# An antibody Fv against a bacterial DNA-binding protein

The starting design is a 225-residue antibody Fv, modelled against a bacterial DNA-binding protein.

Target: MNQEVLDNLQLAERWKLIGTQTAIAKRFQRLRALPKSNPRHLKAFKIGNQARYRLLDIMEYEDRNAQRSRRTIGSNQASR

Starting design: VH: QVQLVESGGGVVQPGGSLRLSCAASGFTFSSSWMHWVRQVPGKGLEWVAIILTGIGKTYYADSVQGRFTISRDNSKKTLFLRMNSLRAEDTAVYYCAKFDRNKEGFDYWGQGTLVTVSS VL: DIQMTQSPSTLSASVGDRVTITCRASQGINIYLAWYQQKPGKAPKLLIYKSSNLYSGVPSRFSGSGSGTEFTLTITSLQPEDFATYYCQQVLYGFTFGQGTKVEIK

Here is the predicted structure of the unmutated complex.
């Protein structure tokens, strides 16, 4: 099993977000800044000054938030 | 005091099936990533499968994909591994393990249950 | 898949020796590496997480270092109870163990 690491653009494409690259990056920054106890907290790590996302952490985020209006984005992705 | 206890191991013929169980206590089972890891006697460790939280998405090692199914029952705090189409190379001690997402390591392991696949 | 290679495969040492075990990843894994100790007939125990952090209850003679592709586990004064097999594991791109290093007491 190979796990990918996503950048902001790849995560935006996975979630089918609409907006400028800058607006999407600010949206993800706000999610990363949430307390770890908040279910919408977006877990990330850094390469240099750039945020990166492990696929397993994104899938856990999607599972945790599956009952919300954003479920369609998560449910359209392959399980694995 | 975290405890993981595996059961259900035994001797089975090639092509047979077994279901392993792992009883968990001493931690919040429903919010933990749970895994199976196996070890051929006298050999190294091989990761087998993971089940996540939420709706419980699963991933498998290539060696067991399509033959093994990991599942969980959060109300009973029990992890399962259903093994079908067993092969001689599946002979191993099977460990239930808890992954700590903050430390990024397997902080608790059961003592294992032996599965022997032989004719 | 990512490969994790440990060296040496077997190491013989005396009580009191400084022991170093190396783990190499086939691609960069940042600091997402754990070390485990396993004694015969027992489950593995977590020693080090995120390359260099000592897990609770682990003696301070154990230490870890490295990032990227090269990592080391060091035991600064080998004790009789440290006879065991040691495994590294990457946890960034899945969950891949090294093949193990058996430490034998002379």
């Amino acid at each position: 099993m190979n796990q990918e690491v996503l950048d902001n653009l790849q995560l935006a494409e996975r979630w089918k977000l609409i907006g400028t690259q800058t607006a999407i990056a600010k949206r993800f920054q706000r999610l990363r800044a949430l307390p770890k106890s908040n279910p919408r907290h977006l877990k990330a790590f850094k390469i240099g000054n750039q945020a990166r996302y492990r696929l397993l952490d994104i899938m856990e985020y999607e599972d945790r938030n599956a009952q919300r209006s954003r479920r369609t984005i998560g449910s359209n992705q392959a399980s694995r | 005091q975290v405890q993981l206890v595996e059961s259900g191991g035994g001797v089975v013929q090639p092509g047979g099936s077994l279901r392993l169980s792992c009883a968990a206590s001493g931690f919040t089972f429903s919010s933990s990533w749970m895994h199976w890891v196996r070890q051929v006697p006298g050999k190294g460790l091989e990761w087998v499968a993971i089940i996540l939280t939420g709706i419980g998405k699963t991933y498998y090692a290539d060696s067991v994909q399509g033959r093994f199914t990991i599942s969980r029952d959060n109300s009973k705090k029990t992890l399962f591994l259903r093994m079908n189409s067993l092969r001689a190379e599946d002979t191993a001690v099977y460990y239930c393990a808890k992954f700590d997402r903050n430390k990024e390591g397997f902080d608790y392991w059961g003592q294992g249950t032996l599965v022997t696949v032989s004719s | 898949d990512i490969q994790m290679t440990q060296s040496p495969s077997t190491l013989s040492a005396s009580v009191g020796d400084r022991v170093t075990i190396t783990c190499r990843a086939s691609q960069g894994i940042n600091i997402y590496l754990a070390w485990y100790q396993q004694k015969p007939g027992k489950a593995p125990k977590l020693l080090i997480y995120k390359s260099s952090n000592l897990y609770s209850g682990v003696p301070s003679r154990f230490s870890g270092s490295g990032s990227g592709t090269e990592f080391t586990l060091t035991i600064t004064s080998l004790q009789p109870e440290d006879f065991a097999t040691y495994y590294c594991q990457q946890v960034l791109y899945g969950f891949t163990f090294g093949q193990g290093t058996k430490v034998e007491i002379k």

All structures and binding effects here are computed; nothing has been measured. Numbering runs sequentially along each chain. Binder residues always carry VH or VL, and the rest belong to the target.

The heavy chain lies along a target helix. VH Trp33, VH Leu52 and VH Tyr59 gather around Leu56, while VH Thr53, VH Lys57 and VH Ile55 meet the acidic Glu60, Glu62 and Asp63, respectively. From CDR-H3, VH Glu104 pairs with Lys43 and Arg54. The light chain covers Phe45, on a nearby strand, and also reaches Val5 and Leu56. Each trial is compared with the parent, meaning the best design up to that point.

## Trial 1: VH Tyr59 and VL Leu92

Glutamine in place of VH Tyr59, together with histidine in place of VL Leu92, is expected to hurt badly. In the parent, the tyrosine rests on Leu56 and Met59, and the leucine on Phe45 and Arg54. The variant cannot be placed reliably on the target. Both substitutions bring polar groups to largely hydrophobic patches, a plausible cost, but their effects cannot be separated.

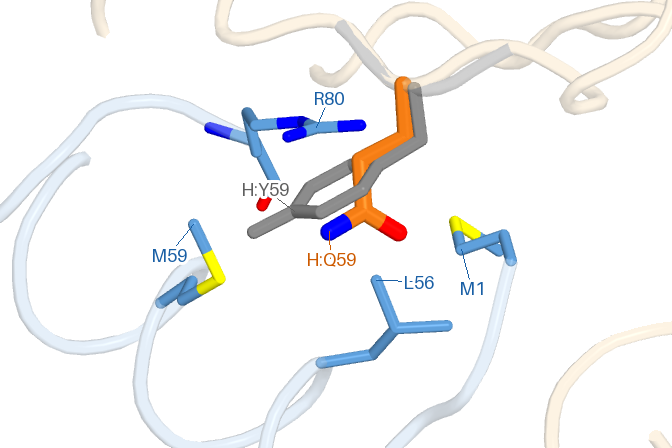
Glutamine in place of VH Tyr59, overlaid on the parent's pose near Met1, Leu56 and Met59, with the old side chain gray, the new orange and target residues blue. Only one of the repeated predictions is pictured each time, with dashes for its possible hydrogen bonds; a bond that most other predictions lack is treated as absent in the text.

## Trial 2: VL Tyr32

Glycine in place of VL Tyr32 is computed to be strongly unfavorable. This CDR-L1 ring lies against Phe45 and Arg54, and without it no dependable binding mode emerges. Glycine removes the whole side chain and may also loosen the loop.

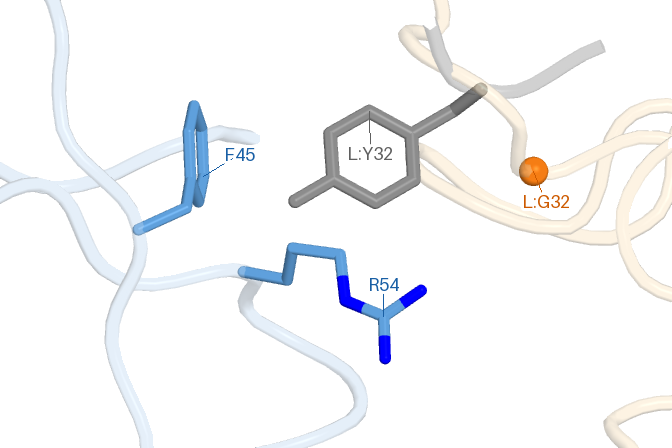
Glycine in place of VL Tyr32, with Phe45 and Arg54.

## Trial 3: VH Leu52 and VL Leu92

Pairing glutamine in place of VH Leu52 with phenylalanine in place of VL Leu92 is expected to hurt severely. The heavy-chain leucine covers Leu56, Met59 and Glu60, and the light-chain one touches Phe45 and Arg54. An amide may suit the first site poorly, or a ring may crowd the second. With two substitutions and an uncertain pose, neither can be singled out.

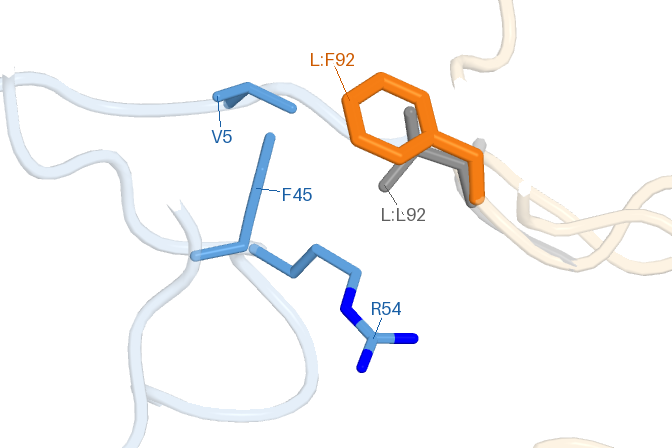
Phenylalanine in place of VL Leu92, overlaid on the parent's pose with Val5, Phe45 and Arg54.

## Trial 4: VH Arg101

With leucine in place of VH Arg101, the computed effect is unfavorable. The arginine sits near the like-charged Arg64, but it also leans on Glu60 and makes a backbone hydrogen bond to Lys43. The variant's placement is unresolved. Perhaps a long, positive side chain beside the acidic helix is worth more than the repulsion costs.

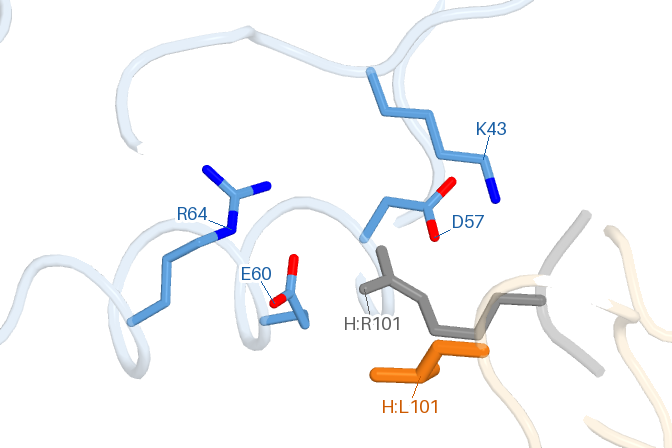
Leucine in place of VH Arg101, among Lys43, Asp57, Glu60 and Arg64.

## Trial 5: VL Tyr32 and VL Tyr93

Threonine in place of VL Tyr32 and phenylalanine in place of VL Tyr93 are together computed to be highly unfavorable. The first removes the ring from Phe45 and Arg54, while the second only takes a hydroxyl off the side chain touching Val5. The first is chemically more drastic, though this trial gives no trustworthy pose and cannot apportion the loss.

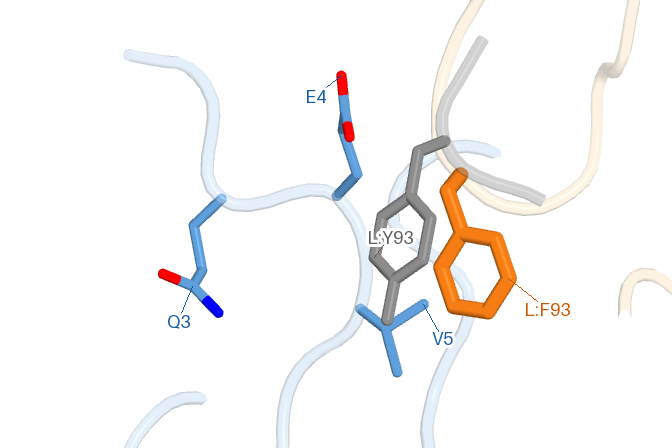
Phenylalanine in place of VL Tyr93, with Gln3, Glu4 and Val5.

## Trial 6: VL Tyr32

Arginine in place of VL Tyr32 is expected to hurt a great deal. The parent's ring meets Phe45 and Arg54, whereas the variant has no well-defined position. Size alone apparently cannot replace the aromatic surface, and a positive charge beside Arg54 may add to the penalty.

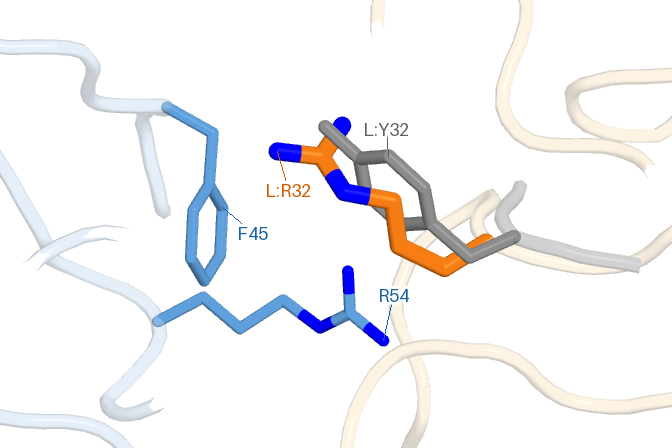
Arginine in place of VL Tyr32, with Phe45 and Arg54.

## Trial 7: VH Glu104

Putting glutamine in place of VH Glu104 is computed to be unfavorable. The glutamate forms salt bridges with both Lys43 and Arg54. Glutamine has nearly the same shape without the charge, so lost electrostatic attraction is the likely explanation, although the new pose is too uncertain to inspect. The starting design is still the parent.

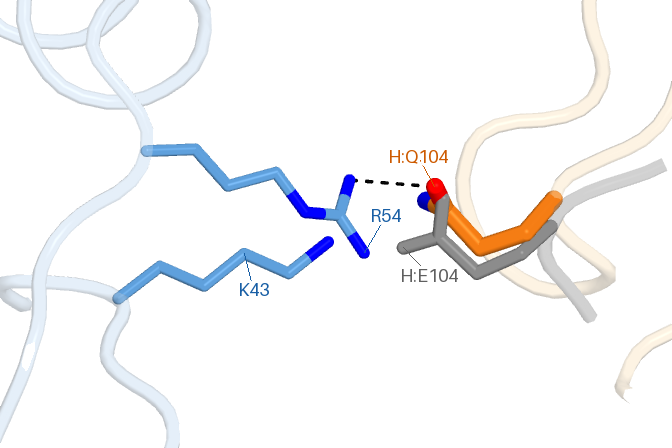
Glutamine in place of VH Glu104, with Lys43 and Arg54.

## Trial 8: VH Lys57

Arginine in place of VH Lys57 is expected to help, and the variant becomes the parent. Lysine pairs with Glu62 alone. Arginine bridges Glu62 and Asp63, lies against Met59 and hydrogen-bonds to that residue's backbone. The pose shifts, and VH Ile50 now meets Leu56. The broad guanidinium group can serve several acceptors at once, which seems to outweigh its proximity to the positive Arg14.

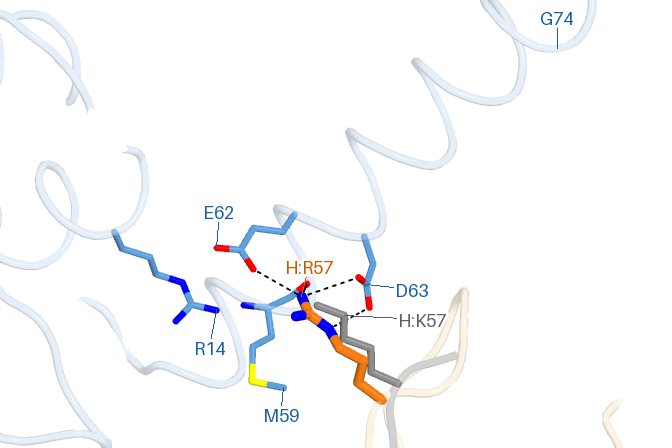
Arginine in place of VH Lys57, among Arg14, Met59, Glu62 and Asp63.

## Trial 9: VH Ile55

Glutamate in place of VH Ile55 is expected to hurt. Isoleucine rests against Asp63, which glutamate only grazes, probably because the two carboxylates repel. Elsewhere, VH Arg57 loses its hydrogen bond to the Met59 backbone, and VH Glu104 comes close to another acid, Asp57.

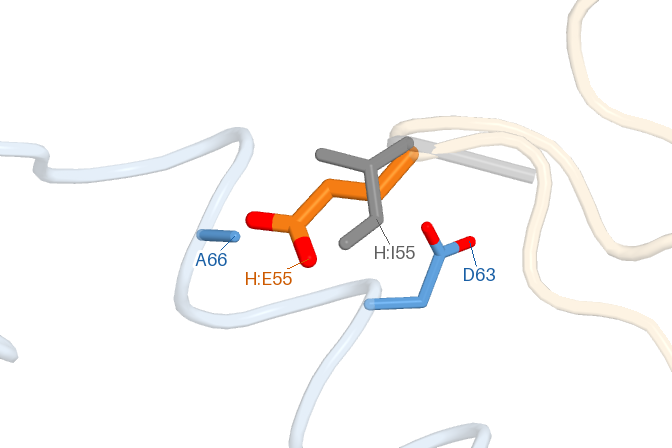
Glutamate in place of VH Ile55, with Asp63 and Ala66 and the parent overlaid on the new pose.

## Trial 10: VH Glu104 and VL Phe95

The combination of histidine in place of VH Glu104 and tyrosine in place of VL Phe95 is computed to be very unfavorable. Histidine lacks the negative charge that pairs with Lys43 and Arg54, and tyrosine adds a hydroxyl to the ring touching Leu56. Either could contribute, and there is no reliable model of the complex to decide between them.

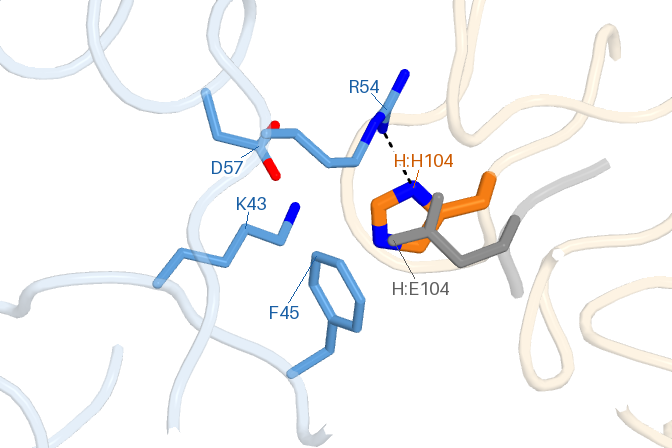
Histidine in place of VH Glu104, with Lys43, Phe45, Arg54 and Asp57.

## Trial 11: VL Tyr32

On its own, threonine in place of VL Tyr32 is expected to hurt greatly. In the current parent the tyrosine lies on Phe45, and replacing it again leaves the pose unsettled. This substitution could therefore have been enough to explain trial 5. Glycine, arginine and threonine all fare poorly here, which suggests that the ring matters.

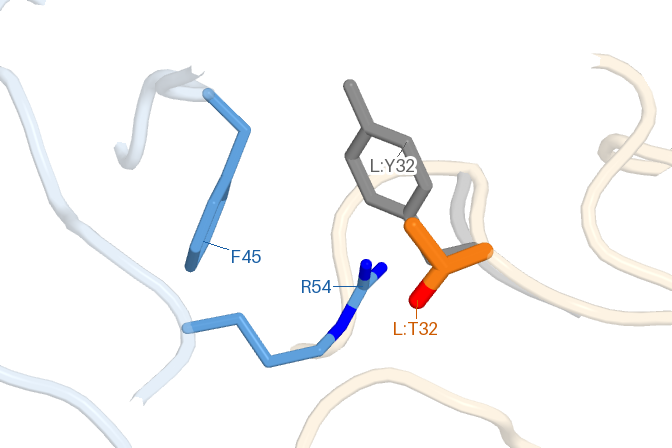
Threonine in place of VL Tyr32, with Phe45 and Arg54.

## Trial 12: VL Gly28

Glutamate in place of VL Gly28 is computed to be favorable and is carried forward. Glycine scarcely reaches Ile47, while glutamate settles against it. VL Tyr32 gains a hydrogen bond to the Lys46 backbone, and VH Leu52 and VH Thr53 close in on Glu60. No new salt bridge appears, so the benefit may come from added surface and better seating more than from charge.

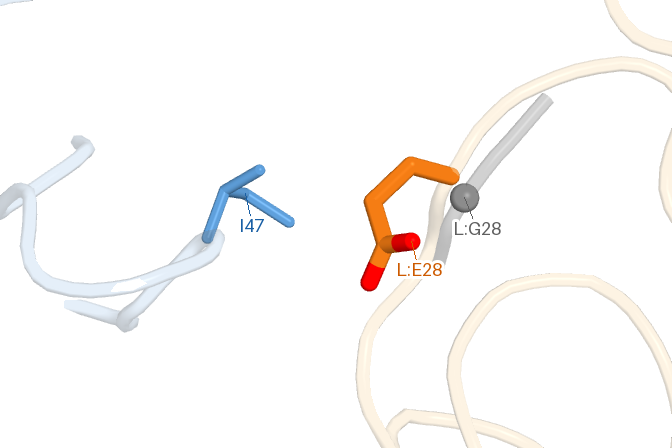
Glutamate in place of VL Gly28, beside Ile47.

## Trial 13: VH Ile55 and VL Leu92

Leucine in place of VH Ile55, along with isoleucine in place of VL Leu92, is expected to help, and both pass into the parent. VH Leu55 stays against Asp63 and adds a backbone hydrogen bond to it, while VH Gly54 gains one to Glu60.

There are losses too. VL Leu92 by now touches Val5, Phe45 and Ile47, and isoleucine keeps only Phe45. VL Tyr32 gives up its bond to Lys46, and VH Thr53 its packing against Glu60. Better seating of the CDR-H2 backbone could explain the gain, but neither substitution is tested alone.

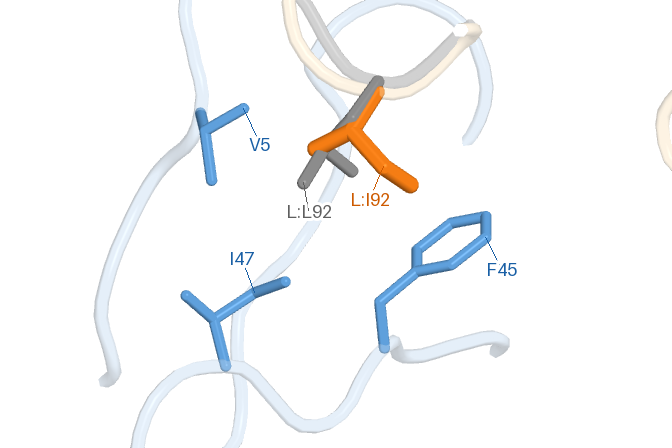
Isoleucine in place of VL Leu92, with Val5, Phe45 and Ile47.

## Trial 14: VH Leu55

For alanine in place of VH Leu55, the computed result is strongly unfavorable. Leucine's contacts with Asp63 disappear, and alanine finds no lasting partner. VH Gly54 loses its hydrogen bond to Glu60, and VH Arg57 its bond to the Met59 backbone, though the arginine now presses against Asp63. A larger side chain appears to brace the loop against the helix.

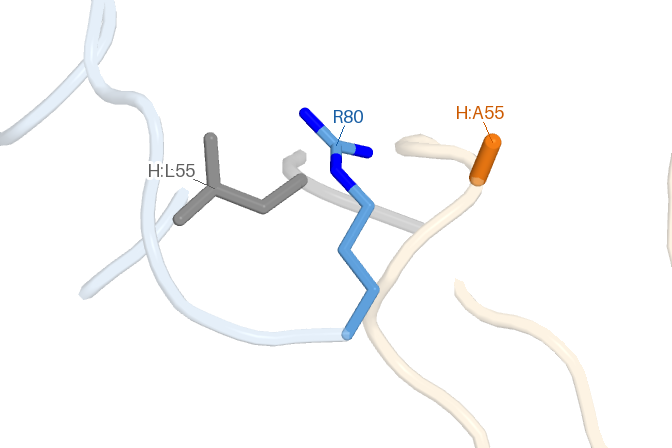
Alanine in place of VH Leu55, with Arg80 and the parent overlaid on the new pose.

## Trial 15: VL Phe95

Proline in place of VL Phe95 is expected to hurt. The phenyl ring helps enclose Leu56, whereas proline merely brushes Gln3. VL Tyr32 picks up Ile47, but VH Gly54 and VH Leu55 lose their backbone hydrogen bonds to the helix. Packing by CDR-L3 may thus help position the heavy chain as well.

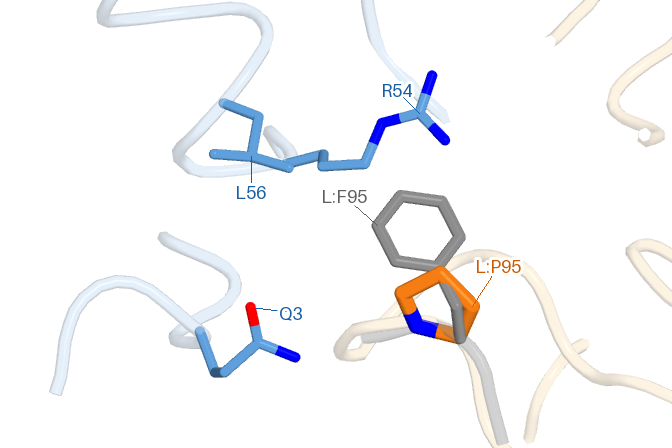
Proline in place of VL Phe95, with Gln3, Arg54 and Leu56.

## Trial 16: VL Tyr93

Introducing glutamate in place of VL Tyr93 is computed to be unfavorable. Both side chains touch Val5, so the local contacts do not explain the result. The losses appear at Glu60, which no longer has packing from VH Leu52 or backbone hydrogen bonds from VH Thr53 and VH Gly54. That hints at an indirect effect on how the Fv sits.

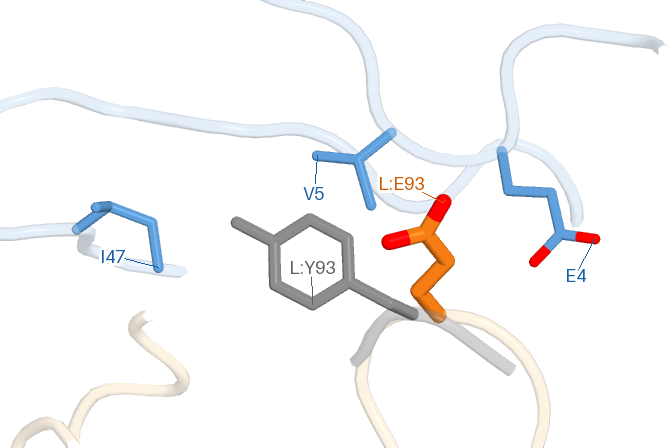
Glutamate in place of VL Tyr93, with Glu4, Val5 and Ile47.

## Trial 17: VH Leu55

Phenylalanine in place of VH Leu55 is computed to be roughly neutral, so the parent keeps leucine. The variant preserves the packing and backbone hydrogen bond at Asp63 and extends to Ala66 and Gln67. There seems to be room for a ring, but the additional contacts bring no clear predicted gain.

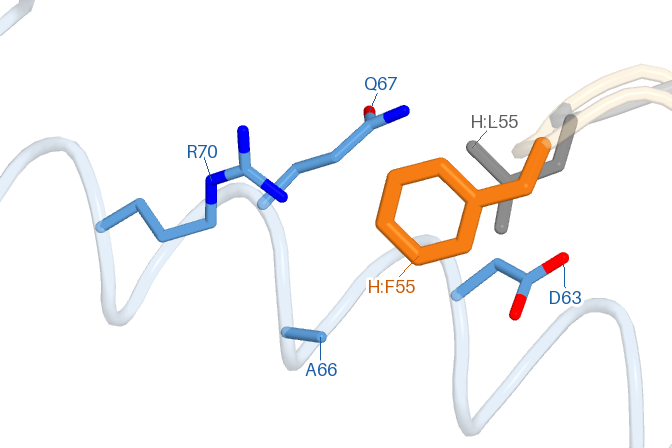
Phenylalanine in place of VH Leu55, with Asp63, Ala66 and Gln67.

## The best design and what the target wants

The best design is the one from trial 13: VH: QVQLVESGGGVVQPGGSLRLSCAASGFTFSSSWMHWVRQVPGKGLEWVAIILTGLGRTYYADSVQGRFTISRDNSKKTLFLRMNSLRAEDTAVYYCAKFDRNKEGFDYWGQGTLVTVSS VL: DIQMTQSPSTLSASVGDRVTITCRASQEINIYLAWYQQKPGKAPKLLIYKSSNLYSGVPSRFSGSGSGTEFTLTITSLQPEDFATYYCQQVIYGFTFGQGTKVEIK

It carries VH Leu55, VH Arg57, VL Glu28 and VL Ile92. It is computed to be far more favorable than the start, and its interface is modelled with confidence.

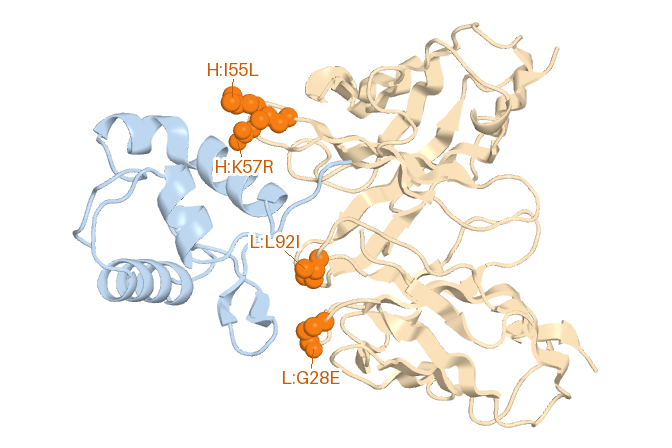
The final complex, with the target pale blue, the binder pale orange and the side chains that differ from the start as orange spheres.

Along the helix, the predictions favor hydrophobic cover over Leu56 and polar partners for the neighboring acids. VH Trp33, VH Ile50, VH Leu52, VH Tyr59 and VL Phe95 supply the cover, while the CDR-H2 backbone hydrogen-bonds to Glu60 and Asp63. Arginine is preferred to lysine at VH position 57, and VH position 55 suits a sizeable hydrophobic residue such as leucine or phenylalanine.

Around the strand and its adjoining loops, they favor tyrosine at VL position 32 against Phe45, and glutamate over glycine at VL position 28, within reach of Ile47. An aliphatic residue fits VL position 92, though that site is only varied in pairs. CDR-H3 does best with its charges intact: VH Glu104 faces Lys43 and Arg54, and VH Arg101 pairs with Asp57 in the final model.

The predictions argue against removing the rings of VL Tyr32, VL Tyr93 or VL Phe95, neutralizing either of those CDR-H3 charges, and putting a very small or acidic side chain at VH position 55, opposite Asp63.